Scientist: A glutamate flanked by two histidines marks this site on NADPH-dependent 7-cyano-7-deazaguanine reductase from Frankia casuarinae.

The target sequence is: MALTKLGNPEAKADRSLETFPIDDTSQEIRIDCREFTCRCPITGQPDWATIRIDYRPGGRGLETKSLKLYLETFREEGIFHEHLATLIRDDLVAALAPVQLTVTVNFNARGGIALAASSTYRREA

The starting 74-residue minibinder is: QLELIETFESEYEEGKAPVTNTIRVVTDSEDTFEKIKEVGRYARQEPNDREGLALFHEGIQLLADGEDYRPLLQ

This is the structural model for those sequences.
Amino acid sequence: MALTKLGNPEAKADRSLETFPIDDTSQEIRIDCREFTCRCPITGQPDWATIRIDYRPGGRGLETKSLKLYLETFREEGIFHEHLATLIRDDLVAALAPVQLTVTVNFNARGGIALAASSTYRREA
Amino acid sequence: QLELIETFESEYEEGKAPVTNTIRVVTDSEDTFEKIKEVGRYARQEPNDREGLALFHEGIQLLADGEDYRPLLQ
Repeated sequence: MALTKLGNPEAKADRSLETFPIDDTSQEIRIDCREFTCRCPITGQPDWATIRIDYRPGGRGLETKSLKLYLETFREEGIFHEHLATLIRDDLVAALAPVQLTVTVNFNARGGIALAASSTYRREA
Repeated sequence: QLELIETFESEYEEGKAPVTNTIRVVTDSEDTFEKIKEVGRYARQEPNDREGLALFHEGIQLLADGEDYRPLLQ
């Protein structure tokens, strides 16, 4: 599919994820997205996290500018945090059709507690 | 450091992909860890893993914010 966001300073944040073909499906790809933020749906306070995406491609790779813009859409939204990793994983799986994909949300520590939530998809054999 | 890991399996929906959700919680405080374990025990008693995941995550967030998490355990 055409890449519309990479190299485009006027690209707007939206939930669309752009991909490109990958011939070698034996590789494993890791993307670390620092400084992710969203809002607590209960308190309205911002939450800061690092999002890690690990996947084995099924023929398509994720274009990272579109991923950055996709993640920015959460900044002002009150998304239930217990579902955040699952929501992002489902969107990535739909876009990439990977062999395997894990989304990990590492929230910044608060009150002496560090929490990380992971959600994993595996293609059925 | 004191660590609790809770794993929740979503039921299959009309799709066929299995879903595994893992929450890792770490603290240096023994008092805080006892509260984390209490939330975990109640979460494991929920009738399904979707409810357990929600209770656990929400309870830990309240605890981390210094709010009263005990009403969630009713």

How do they meet?

Colleague: All structures and binding effects here are predicted by computation, not measured in a laboratory. The binder's second strand pairs with the target strand from A114 to T120. Its second helix lies against that target glutamate, E82, along with H81, I113 and L115.

Scientist: What does R50L/L53N do in that helix?

Colleague: The prediction is essentially unchanged, so the starting design stays. Binder R50 has no stable contact, and leucine only grazes target H83. Either residue at 53 just brushes target E82.

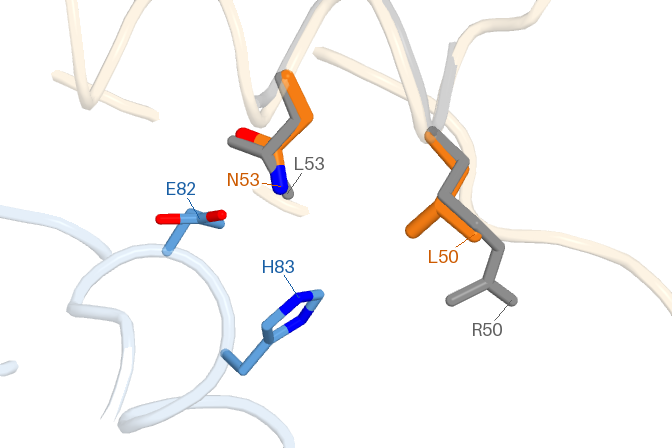
R50L/L53N near target E82 and H83, with old side chains gray, new ones orange and target residues blue. Here and below, any dashes link polar atoms that lie close in one sampled model; the text counts only contacts that most of the models share.

Scientist: And I23V/H57Y?

Colleague: It comes out about level and is not kept. On the binder's strand, valine rests against target L115 as isoleucine does. On the helix, tyrosine hydrogen-bonds to target H81 and reaches F107, but the backbone bond between binder T20 and target T120 disappears. Gains and losses may cancel.

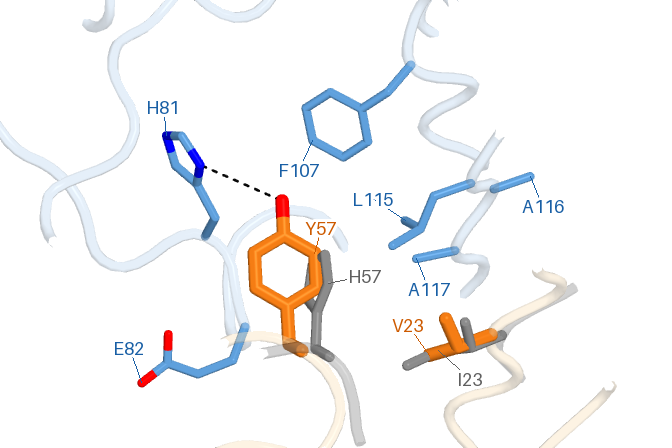
I23V/H57Y with target H81, E82, F107 and L115.

Scientist: What about A54Y/L63N, both in the second helix?

Colleague: The modelled interface deteriorates sharply. Originally, binder A54 skims target E82 and binder L63 packs against target I113. The mutant cannot be placed reliably, so its contacts are unknown. Crowding by tyrosine or the loss of a hydrophobic contact could be responsible.

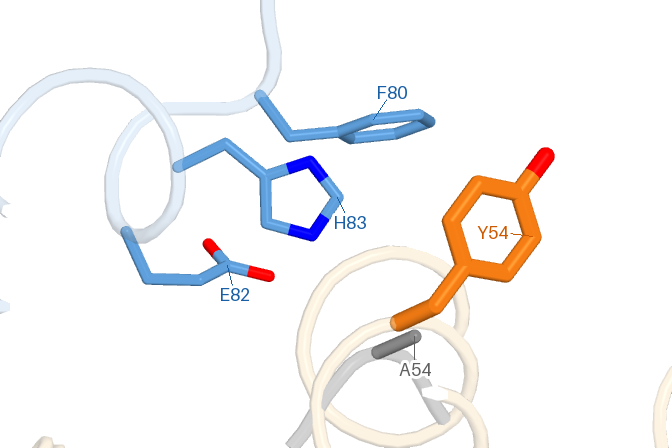
A54Y beside target F80, E82 and H83.

Scientist: What happens with N21D, on the pairing strand?

Colleague: It comes out far ahead in the prediction and becomes the best design so far. Asparagine hydrogen-bonds to target T86 and S119. Aspartate keeps the S119 bond and forms a salt bridge with target R89, so the likely benefit is a complementary charge with almost no change in shape. Binder Y12 also gains packing against target V93 and Y121, and binder P18 a backbone bond with target R122.

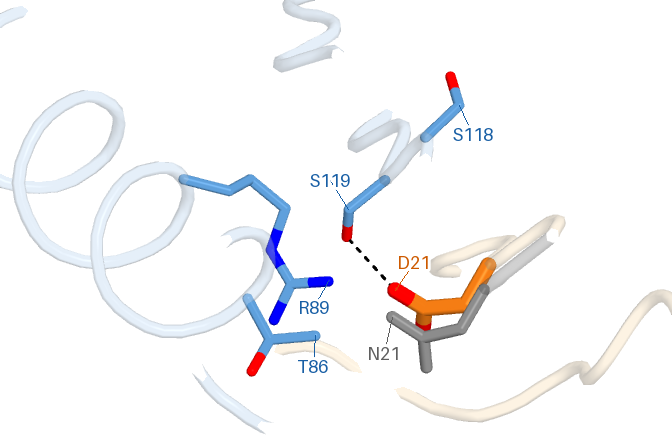
N21D with target T86, R89 and S119.

Scientist: With D21 in place, how does H57T/Q61N fare?

Colleague: It is expected to hurt. Both original helix residues lie against target H81, and H57 also touches target L115. Their replacements lose that packing and contact target F80. Binder N61 adds hydrogen bonds to target E82 and R110, apparently too little compensation.

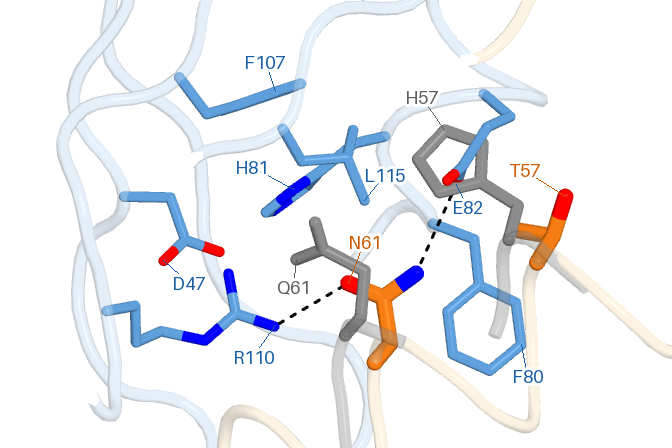
H57T/Q61N among target F80, H81, E82, R110 and L115.

Scientist: And E58R/L62Y, on the same helix?

Colleague: The modelled interface improves, and both substitutions carry forward. Binder E58 puts a negative charge near target E82, whereas arginine makes a salt bridge with it and lies against target F80. Tyrosine retains leucine's contact with target I42. Turning repulsion into attraction plausibly helps, though this mutant cannot separate the two changes.

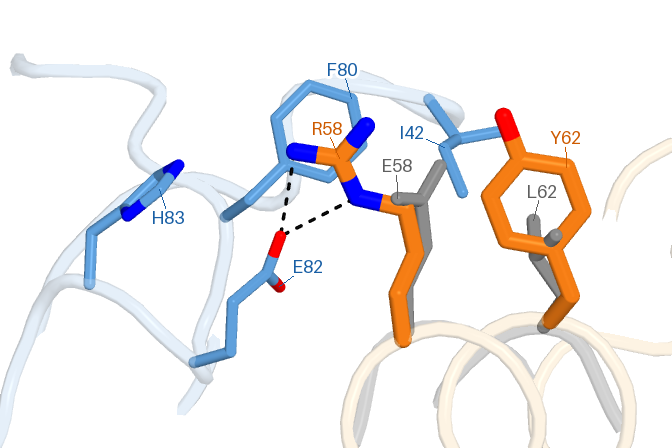
E58R/L62Y with target I42, F80 and E82.

Scientist: What does P18W/Q61S do?

Colleague: It makes little predicted difference and is set aside. On the strand, tryptophan preserves proline's backbone bond to target R122 and adds contacts with R122 and E124. On the helix, serine largely gives up glutamine's packing against target H81, possibly offsetting any gain.

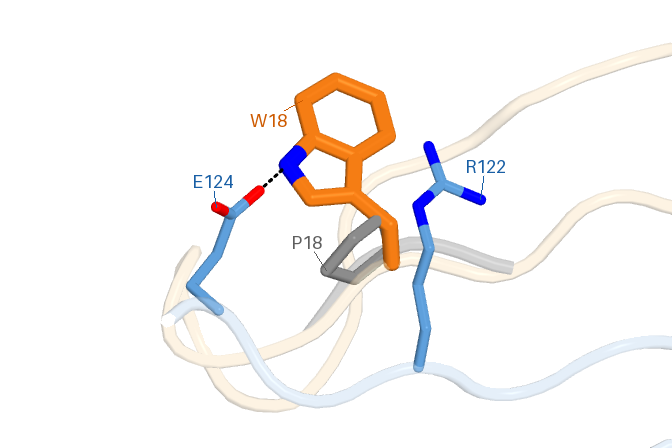
P18W beside target R122 and E124.

Scientist: How about E6M/H57S?

Colleague: This pair is expected to help, and it joins the best design so far. Position 6, on the binder's first strand, has no lasting target contact either way. At 57, histidine's packing against target H81, E82 and L115 gives way to serine's hydrogen bonds with E82, including its backbone. Binder L53 and Q61 also gain contacts with that glutamate. Serine seems the likelier contributor, but its effect is not isolated.

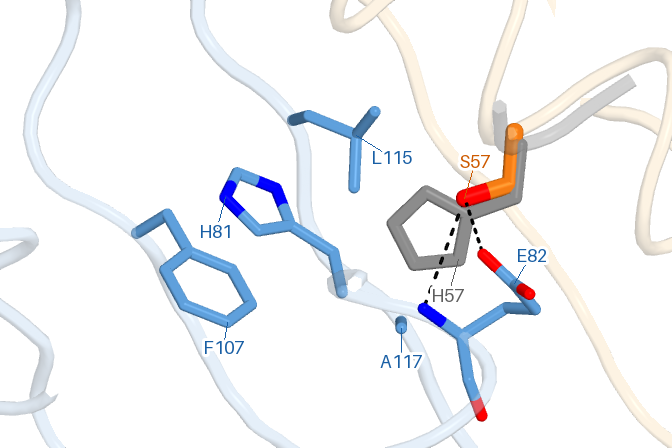
H57S with target H81, E82 and L115.

Scientist: From there, what about S57T/Y62A?

Colleague: That mutant comes out behind in the prediction. Threonine touches target H81 and E82 without serine's hydrogen bonds, perhaps because its extra methyl group redirects the hydroxyl. Alanine hardly reaches target I42, while tyrosine covers both I42 and F80. Either loss could matter.

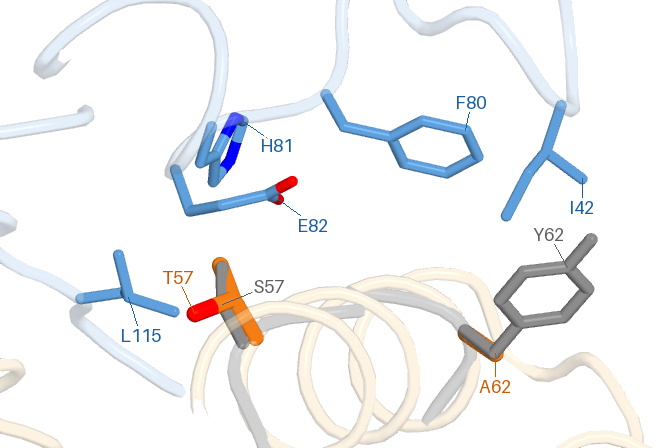
S57T/Y62A with target I42, F80, H81 and E82.

Scientist: What happens with R58K?

Colleague: The modelled interface deteriorates. Lysine stays against target F80 but loses arginine's packing and salt bridge with target E82. Positive charge alone seems insufficient, and arginine's longer reach and broad, flat tip may let it engage both neighbors.

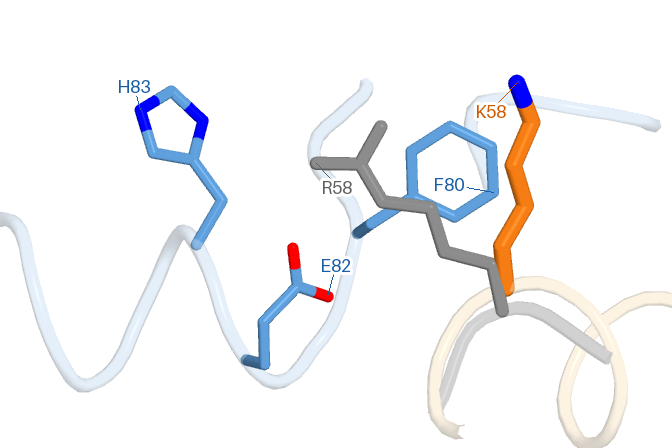
R58K near target F80, E82 and H83.

Scientist: And R58H?

Colleague: It probably comes out behind, though the prediction is less certain, and arginine stays. Histidine keeps the contact with target F80 and hydrogen-bonds to E82. Being mostly uncharged, it may not make up for the salt bridge.

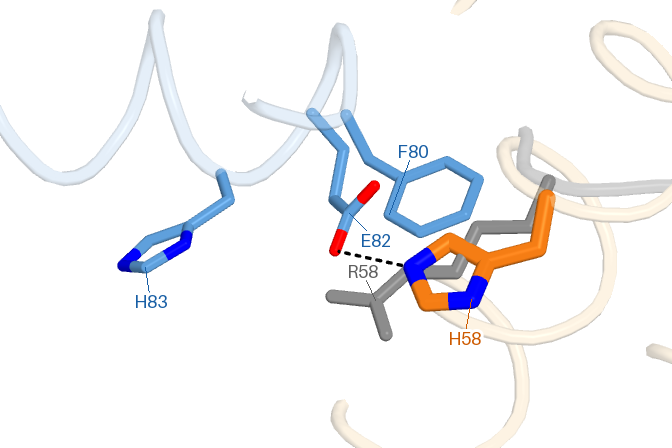
R58H near target F80, E82 and H83.

Scientist: Farther along the helix, what does L63I do?

Colleague: The modelled interface holds steady, and leucine is retained. Both side chains pack against target I113, which seems to accept either hydrophobic shape. Binder Q61 loses its hydrogen bond to target E82, as it does with R58K and R58H, so that loss alone is unlikely to explain their results.

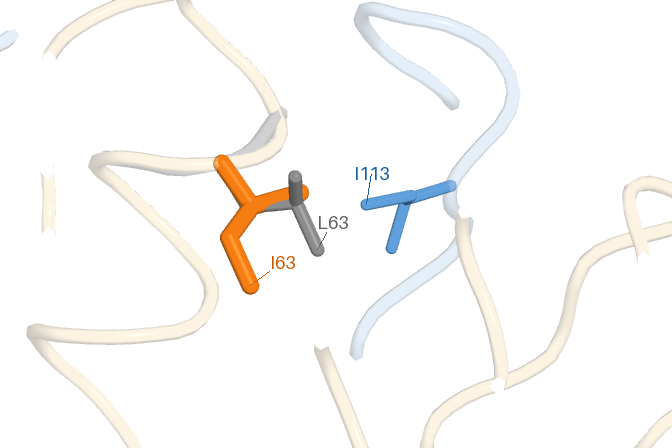
L63I beside target I113.

Scientist: Back on the pairing strand, how does T22Q fare?

Colleague: No real change is predicted, so threonine stays. Both residues bond to target S118 through the backbone, which presumably leaves some freedom in the side chain.

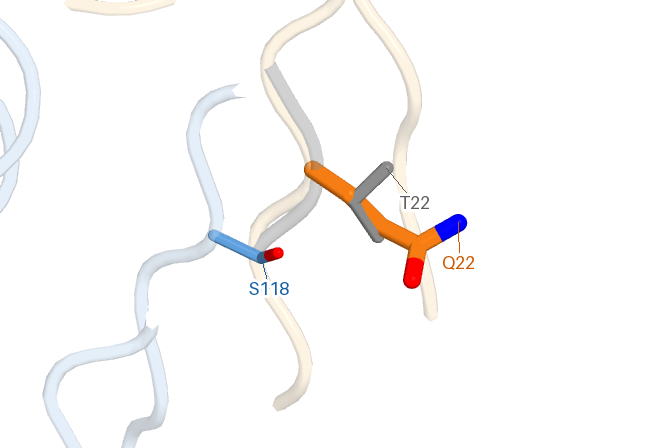
T22Q beside target S118.

Scientist: What about Y62L?

Colleague: Restoring leucine is expected to hurt. It still touches target I42 but loses F80. This single substitution shows that tyrosine contributes in its own right in the prediction, probably because its ring spans both hydrophobic residues.

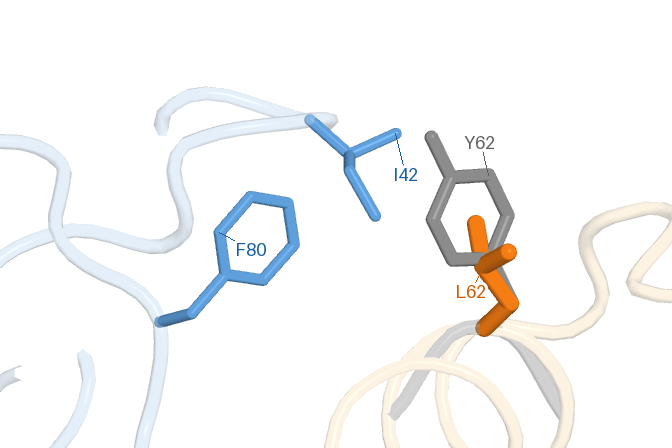
Y62L with target I42 and F80.

Scientist: And R58E/Y62L together?

Colleague: The double reversal comes out behind the best design so far in the prediction. Glutamate still packs against target F80 and E82, but like charges face each other in place of the salt bridge. Leucine again reaches only target I42.

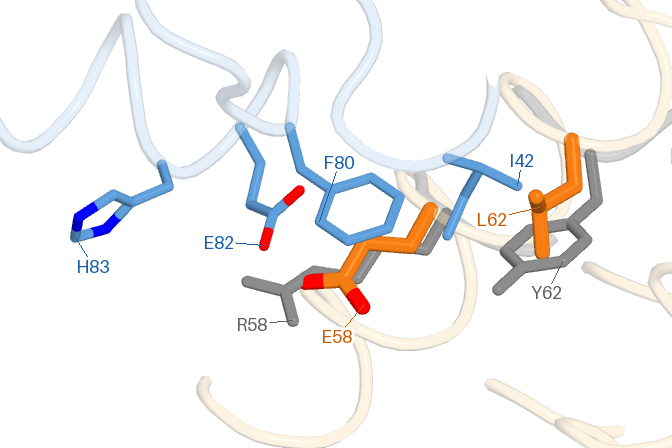
R58E/Y62L with target I42, F80 and E82.

Scientist: What does T20S/D21Q do on the strand?

Colleague: The modelled interface deteriorates. Serine preserves threonine's backbone bond with target T120. Glutamine hydrogen-bonds to target T86 but lacks aspartate's salt bridge to R89 and hydrogen bond to S119, and binder Y12 loses its packing. That points to position 21, without excluding a part for serine.

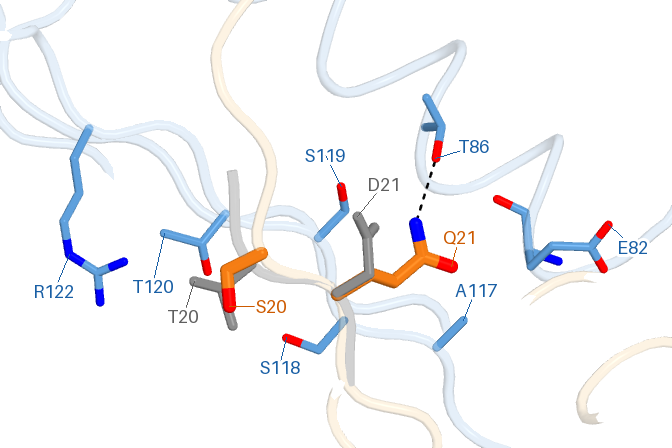
T20S/D21Q with target E82, T86, S119 and T120.

Scientist: How about A17H/D21L, on the same strand?

Colleague: These substitutions are expected to hurt. Histidine keeps alanine's contact with target Y121 and trades packing on E124 for a bond to the R123 backbone. Leucine rests against target S119, but its side chain can neither hydrogen-bond there nor pair with R89, which is the likely cost.

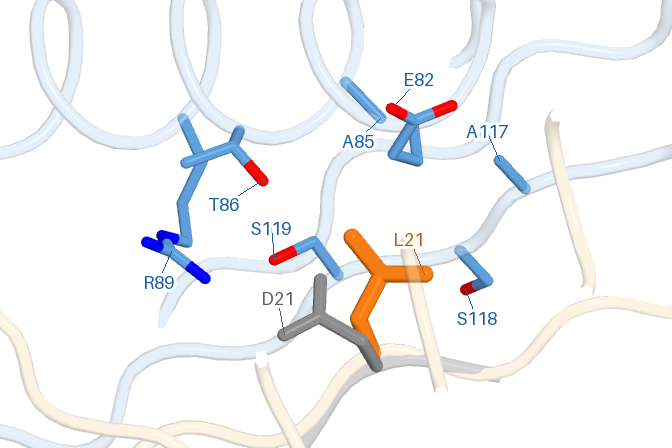
D21L with target T86, R89 and S119.

Scientist: And Y12V/I60W?

Colleague: It falls far behind in the prediction. On the binder's first strand, tyrosine lies against target D90, V93 and Y121, whereas valine only brushes R89 and D90. On the helix, tryptophan keeps isoleucine's contact with target L115 and adds H81 and I113, but its bulk may disturb the fit. The blame cannot be divided between them.

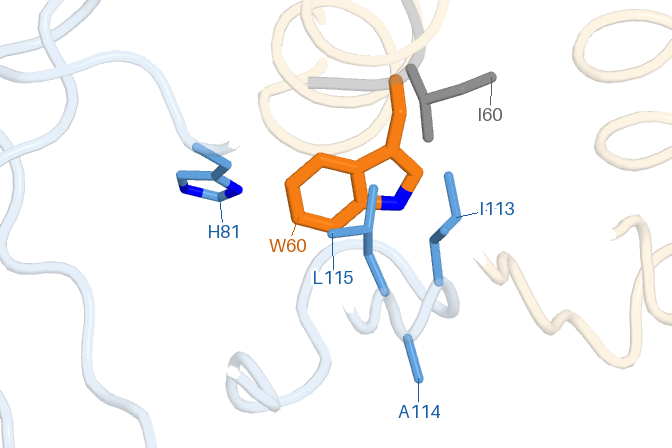
I60W among target H81, I113 and L115.

Scientist: Which design is best overall?

Colleague: The one carrying E6M/N21D/H57S/E58R/L62Y. It comes out far ahead of the start, with a confidently predicted interface.

Its sequence is: QLELIMTFESEYEEGKAPVTDTIRVVTDSEDTFEKIKEVGRYARQEPNDREGLALFSRGIQYLADGEDYRPLLQ

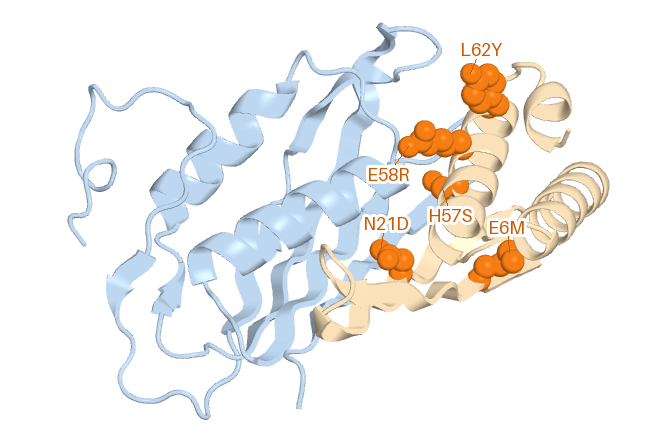
The final complex, with the target pale blue, the binder pale orange and side chains that differ from the start as orange spheres.

Scientist: So what does this target want from a binder?

Colleague: The predictions favor a strand that pairs with the target's backbone through binder positions 18, 20, 22, 24 and 26. They favor aspartate at 21 to engage target R89 and S119, with binder Y12 lying against target V93 and Y121.

On the second helix, they favor serine at 57 and arginine at 58 around target E82, and tyrosine at 62 across target I42 and F80. Medium-sized hydrophobic side chains at binder 23, 60 and 63 cover target L115 and I113, while binder D65 pairs with target R110.

They disfavor lysine, glutamate and probably histidine at binder 58, smaller side chains at 62, and uncharged ones at 21. Valine at 12, tyrosine at 54, threonine at 57, tryptophan at 60 and asparagine at 63 also warrant caution, although each appears only alongside another substitution.